Target, an ATP synthase F1 complex delta/epsilon subunit N-terminal domain-containing protein from Candidatus Levybacteria: MKPKLNSRTISVVIKNKDGVVFEGDAKALTSINEKGIFDVLPLHENFVSVVRDFIRIHKANGTSQDIKIGEGVIKVIQNKVNVYVGFRA

Starting design, a 66-residue minibinder: QDDSNAVIIDFDSLEDPGYEENGKRVYKTLRSRGKDVELIVEDKGIDEKEGRPRKVIRLKVYQREQ

Folding the sequences together gives this model.
Amino acid sequence: MKPKLNSRTISVVIKNKDGVVFEGDAKALTSINEKGIFDVLPLHENFVSVVRDFIRIHKANGTSQDIKIGEGVIKVIQNKVNVYVGFRA
Amino acid sequence: QDDSNAVIIDFDSLEDPGYEENGKRVYKTLRSRGKDVELIVEDKGIDEKEGRPRKVIRLKVYQREQ
């Protein structure tokens, strides 16, 4: 099949100070910010937020993976999602 | 602060026309939550591949003990 999977998936990379702690494609991502729980789907508008507690990766096969975080920053640019974690007070 | 103990977050004008506002807003939010964060403004000049100015807001978010 043709390489159009990026229009139906998001590319997720989660990093801390030591490097990449998660990298993969997903059909959606769920997290929580000051306004509450939110989802990022493919073709989401550009979005930058401080997030907390978890990053939930919704995989194409219908399963999900929860990655526990403290606080972090999410940066959504088109279908590319970068999450930066490992902050402490 | 030592760069090796920091998470680097870049907000790049080539990726996002809202880079400056987004970077500054994240900076202020992290500061208000007590994080040790530096904001660095970088002017990279004209990017040859894109043919337009590239500017970056770089946040260095340090891991603080305790």
């Amino acid at each position: 099949m043709k390489p159009k999977l990026n229009s139906r998936t998001i590319s997720v990379v989660i990093k801390n100070k030591d490097g990449v702690v998660f990298e993969g494609d997903a059909k959606a991502l769920t997290s929580i910010n000051e306004k509450g729980i939110f989802d990022v789907l493919p073709l989401h508008e550009n979005f930058v937020s401080v997030v907390r507690d978890f990053i939930r990766i919704h995989k194409a096969n219908g399963t999900s993976q929860d990655i526990k975080i403290g606080e972090g920053v999410i940066k959504v640019i088109q279908n590319k999602v970068n999450v930066y974690v490992g902050f402490r007070a | 602060q030592d760069d090796s103990n920091a998470v680097i977050i870049d907000f790049d004008s080539l990726e996002d026309p809202g880079y400056e506002e987004n970077g500054k807003r994240v900076y202020k939010t992290l500061r208000s939550r007590g994080k040790d964060v530096e904001l660095i403004v970088e002017d990279k000049g004209i990017d040859e591949k894109e043919g337009r100015p590239r500017k970056v807001i770089r946040l260095k978010v340090y891991q603080r003990e305790q």

The target site combined nonpolar and aromatic side chains (V48, V50, V73, I77, Y84, F87) with charged ones (K17, E34, E71, K75). The binder's first strand laid V7, I9 and F11 against this surface, and its first helix added N22, V26, T29 and L30. Salt bridges joined binder E15 to target K75, and binder R33 and K35 to the target's glutamates. All structures and binding outcomes described here were computed rather than measured.

The first variant changed F to D at position 11, a binder strand residue that rested against target V48 and K75. With this mutation, the binder was expected to bind far less tightly than the parent sequence, meaning the best design so far. No reliable pose emerged, but replacing a large ring with a short carboxylate probably removed packing and brought a charge near nonpolar V48.

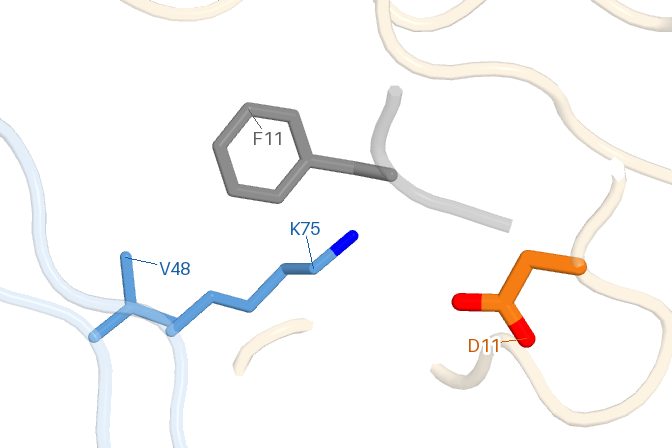
F to D at position 11, overlaid on the parent pose near target V48 and K75, with the old side chain gray, the new one orange and target residues blue. Each close-up shows one of several predicted models, with close polar atoms joined by dashes; the text counts only contacts that most of the models share.

Binder G34 lay in a loop and made no consistent contact with the target. For G to N at position 34, the predicted change in binding was a large decrease. The variant could not be placed confidently, and contacts offered no explanation. The loop may have needed backbone angles that glycine adopts most easily, or lacked room for a side chain.

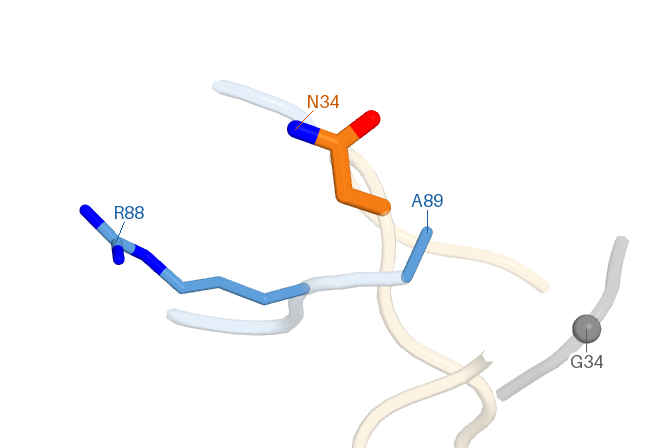
G to N at position 34, overlaid on the parent pose near target R88 and A89.

One variant combined A to E at position 6 with V to I at position 26. Binder A6, in the first strand, grazed target K17, while V26, in the helix, leaned on target V73. Predicted affinity roughly matched that of the parent sequence, and neither mutation was kept. E6 still only grazed K17, whereas I26 reached target V48 and S49 as well as V73. The extra contact brought no evident gain in this pairing.

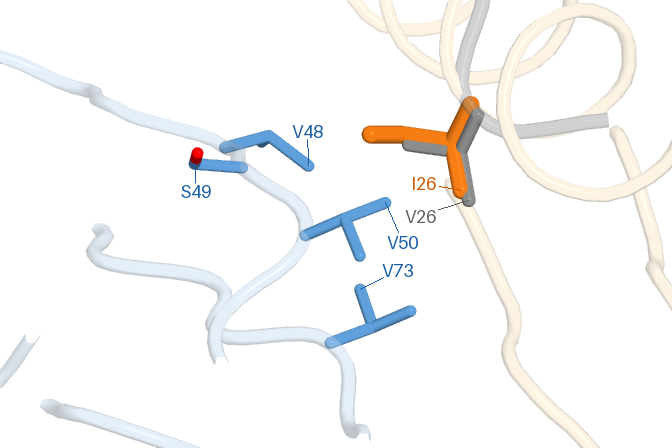
V to I at position 26, with target V48, S49, V50 and V73.

Binder I9, in the first strand, sat against target V73 and Y84. With I to Y at position 9, the binder was expected to bind less tightly. The tyrosine kept both partners, touched target G72 and hydrogen-bonded to the backbone of target G86. Neighboring contacts shifted, however: binder V26 and L30 both lost target V73, while F11 gained it. The larger ring probably disturbed the fit of the helix.

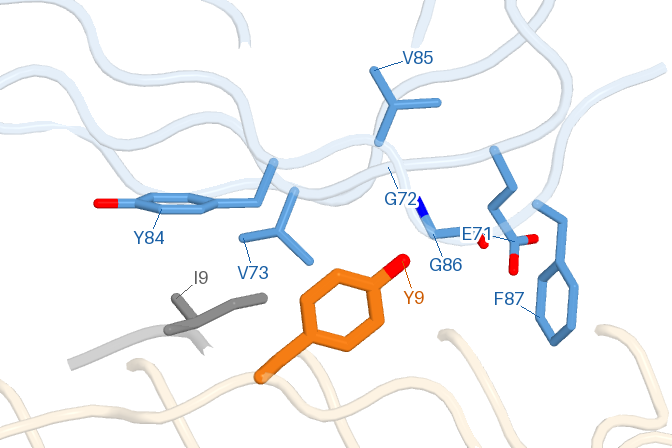
I to Y at position 9, with target E71, G72, V73, Y84, V85, G86 and F87.

From the helix, binder R33 formed salt bridges with target E34 and E71. For R to I at position 33, the computed effect on binding was a steep decline. The complex had no dependable pose. A short nonpolar side chain cannot pair with glutamates, so losing arginine's long, charged reach was a likely cause.

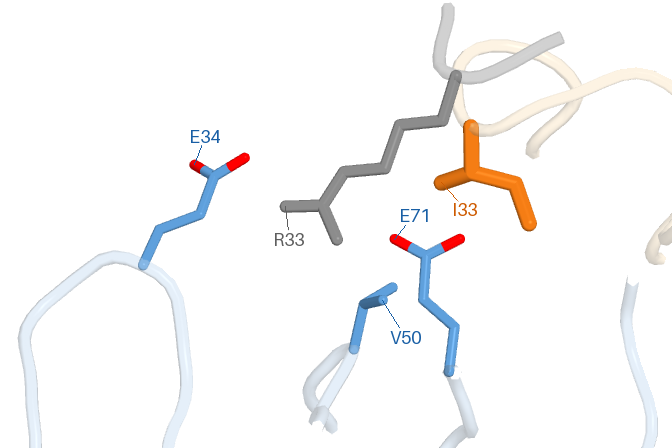
R to I at position 33, overlaid on the parent pose near target E34, V50 and E71.

The mutation V to T at position 61 altered a residue in the binder's third strand that touched target F87. Predicted affinity fell far below that of the parent sequence, and the binding arrangement became uncertain. Threonine has nearly the shape of valine but carries a hydroxyl in place of a methyl, which suggested that this spot needed to be nonpolar, either for F87 or for the binder's own fold.

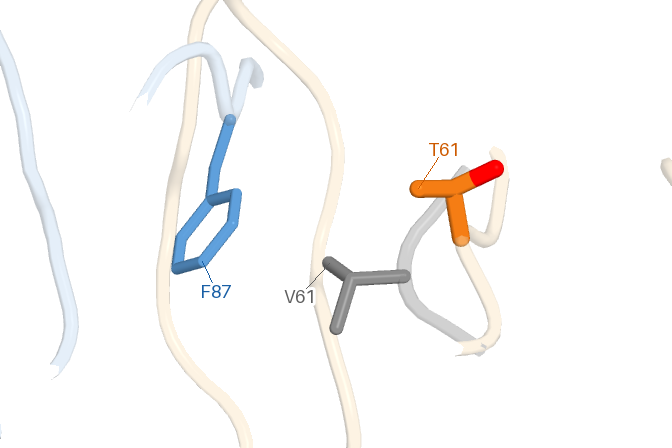
V to T at position 61, overlaid on the parent pose near target F87.

Another variant paired F to L at position 11 with R to K at position 33. Binder F11 had contacted target V48 and K75, and R33 had bridged target E34 and E71. With both mutations, the binder was expected to bind much less tightly, and no trustworthy pose was found. Preserving hydrophobicity and charge was apparently insufficient, although the loss could not be assigned to either mutation alone.

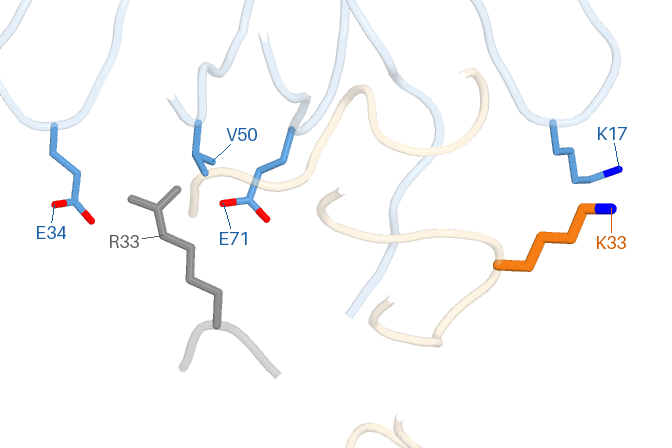
R to K at position 33, overlaid on the parent pose near target K17, E34, V50 and E71.

Still on the starting design, Q to R at position 1 was tried with E to P at position 48. Both were binder loop residues without lasting target contact. The predicted change in binding was an increase, and this variant became the parent sequence. Neither new residue engaged the target, though binder Q63 gained contact with target K17. Proline may have stiffened its loop, or the more positive net charge may have helped, but the two mutations were never separated.

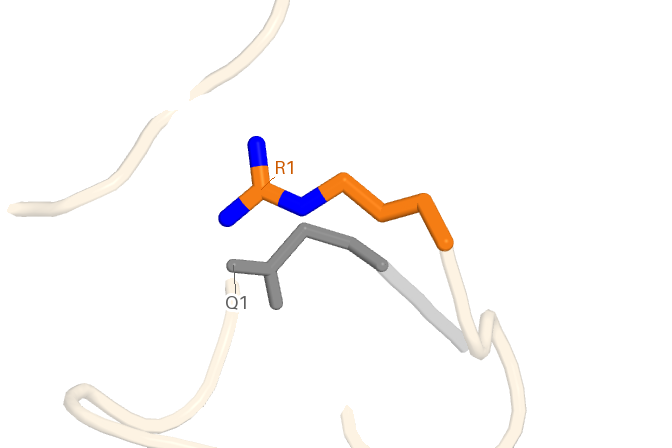
Q to R at position 1, with no target residue near enough to draw.

The mutation E to R at position 65 reversed a charge near the binder's C terminus, at a residue with no regular target partner. Modelled affinity stayed about level with the parent sequence, which was retained. The arginine found no steady partner either, probably explaining why the charge mattered little.

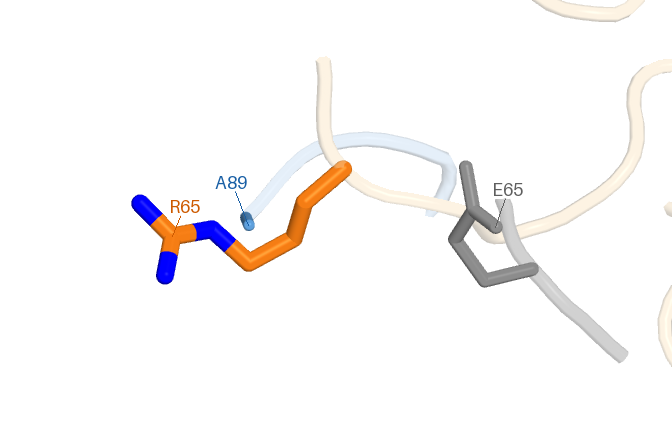
E to R at position 65, with the parent overlaid on the variant's pose near target A89.

In the loop after the helix, binder K35 formed a salt bridge with target E71 and lay against E71 and F87. With K to Y at position 35, the binder was expected to bind more tightly, and this variant became the parent sequence. Tyrosine touched the same residues and hydrogen-bonded to E71, while binder D16 gained packing against target N46. A ring of this size plausibly fitted beside F87 better than a flexible lysine, while still offering E71 a polar partner.

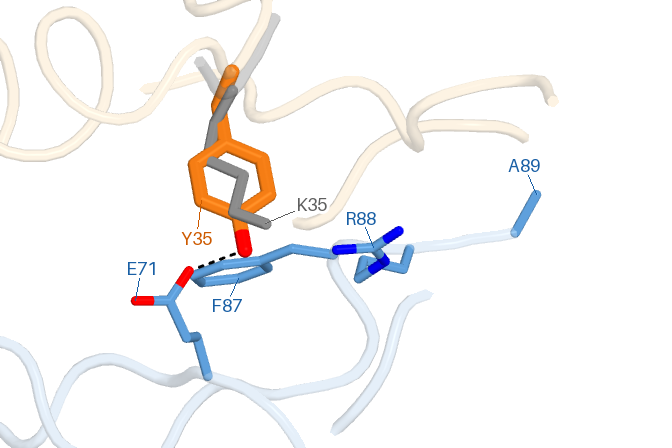
K to Y at position 35, with target E71, F87, R88 and A89.

Binder N22, in the helix, rested on target V48. For N to Q at position 22, the computed change in binding was a decrease. Glutamine still touched V48, but binder D16 lost its hydrogen bond and packing with target N46 and replaced E15 in the salt bridge to target K75. The longer side chain may have nudged the preceding loop out of position.

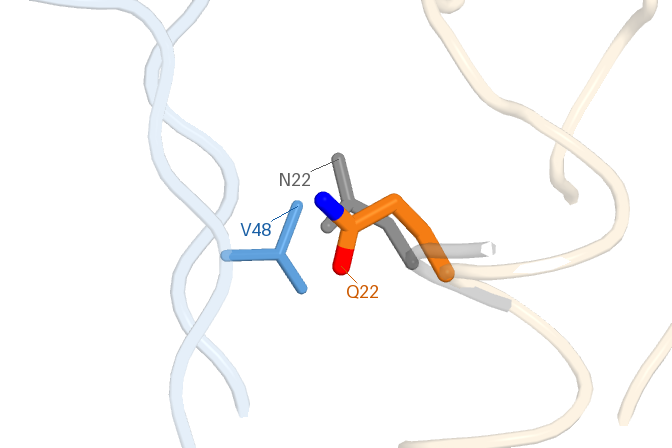
N to Q at position 22, with target V48.

The mutation Y to V at position 35 replaced the binder ring that contacted target E71 and F87. Predicted affinity decreased relative to the parent sequence. Valine kept only the F87 contact; binder R33 also lost its packing against target V50, and D16 lost target N46. Being short and nonpolar, valine probably could not serve both of tyrosine's partners.

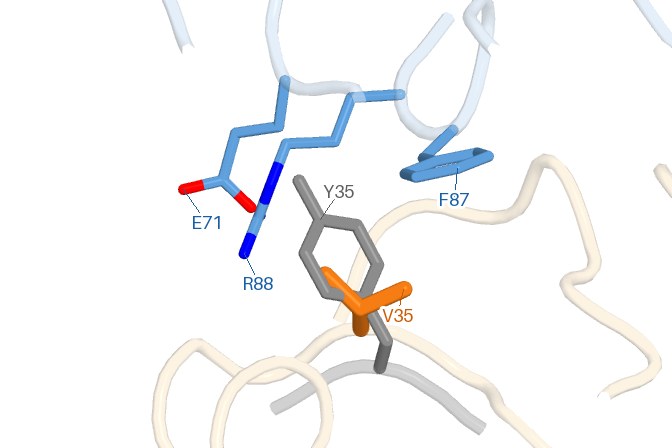
Y to V at position 35, with target E71, F87 and R88.

The same tyrosine, with its contacts to target E71 and F87, was then changed from Y to W at position 35. With tryptophan, the binder was expected to bind far less tightly. Yet the indole kept both contacts and a hydrogen bond to E71, and added target R88, so local contacts did not explain the loss. Elsewhere, binder D16 left target N46 and took over K75 from E15. The bulkier ring may have altered how the whole binder sat.

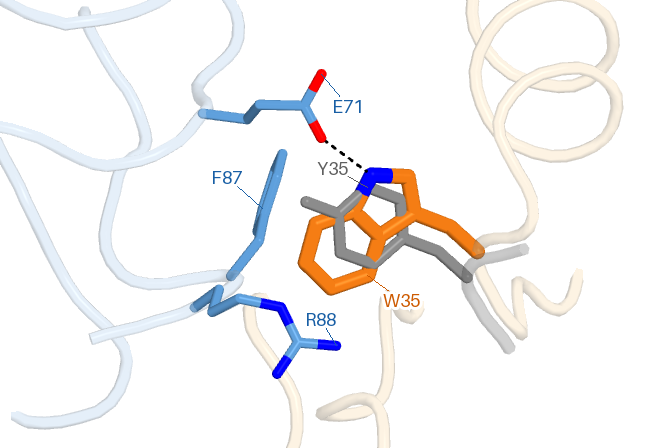
Y to W at position 35, with target E71, F87 and R88.

The mutation N to I at position 22 put a branched, nonpolar side chain where the binder's asparagine met target V48. The predicted effect was a reduction in binding. Isoleucine kept the V48 contact, but binder D16 again left target N46 and displaced E15 from target K75. Since glutamine had behaved similarly, asparagine's compact shape seemed more important than polarity alone.

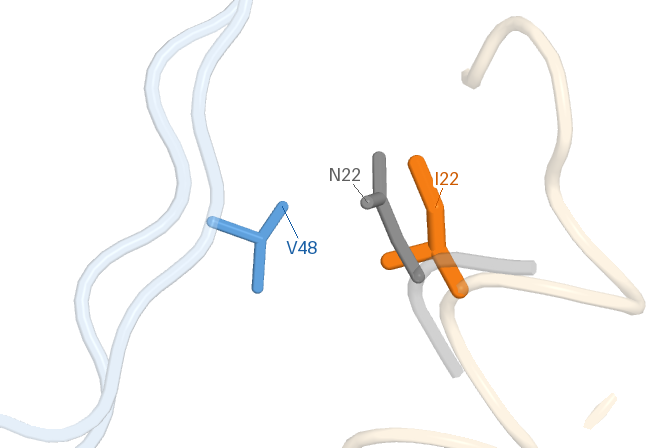
N to I at position 22, with target V48.

Binder D16, in a loop, hydrogen-bonded to target N46 and lay against N46 and I77. For D to N at position 16, computed affinity approximately matched the parent sequence, and the mutation was not kept. The new asparagine only brushed N46, while binder I9 gained target F87 and L30 lost target V50. Losing the N46 contacts was therefore unlikely, by itself, to explain the results at positions 22 and 35.

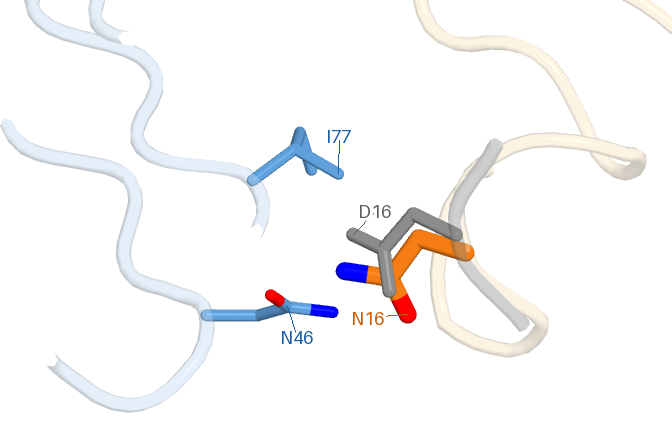
D to N at binder position 16, with target N46 and I77.

Near the binder's C terminus, R64 made backbone-to-backbone hydrogen bonds with target F87 and A89. With R to F at position 64, the binder was expected to bind about as tightly, and the parent sequence stayed. Phenylalanine made only glancing contact with target F87, R88 and A89, suggesting that neither the arginine nor those hydrogen bonds were essential.

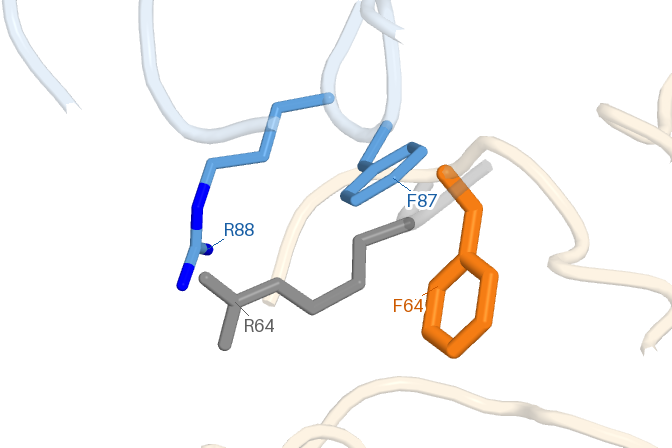
R to F at position 64, with target F87 and R88.

The best design overall carried Q to R at position 1, K to Y at position 35 and E to P at position 48. It had a confidently modelled interface and was predicted to bind more tightly than the starting design.

Final sequence: RDDSNAVIIDFDSLEDPGYEENGKRVYKTLRSRGYDVELIVEDKGIDPKEGRPRKVIRLKVYQREQ

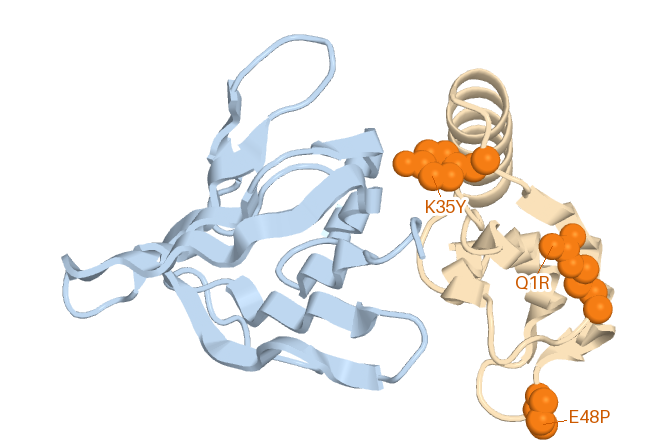
The final complex, with the target pale blue, the binder pale orange and side chains that differ from the start as orange spheres.

Taken together, the predictions favored a closely fitted nonpolar face: binder F11 against target V48 and K75, I9 rather than a larger ring against V73 and Y84, and V61 against F87. Binder V7, V26 and L30 completed that face. Around it, they favored arginine at 33 for target E34 and E71, a compact asparagine at 22 beside V48, and glycine at 34. At 35, tyrosine met both E71 and F87 and outperformed lysine, valine and tryptophan. Binder positions 16, 64 and 65 tolerated the mutations tried, and R1 and P48 were supported only as a pair. The predictions argued against polar replacements at 11 and 61, a nonpolar one at 33, and oversized side chains at 9, 22 and 35, even when these made additional contacts.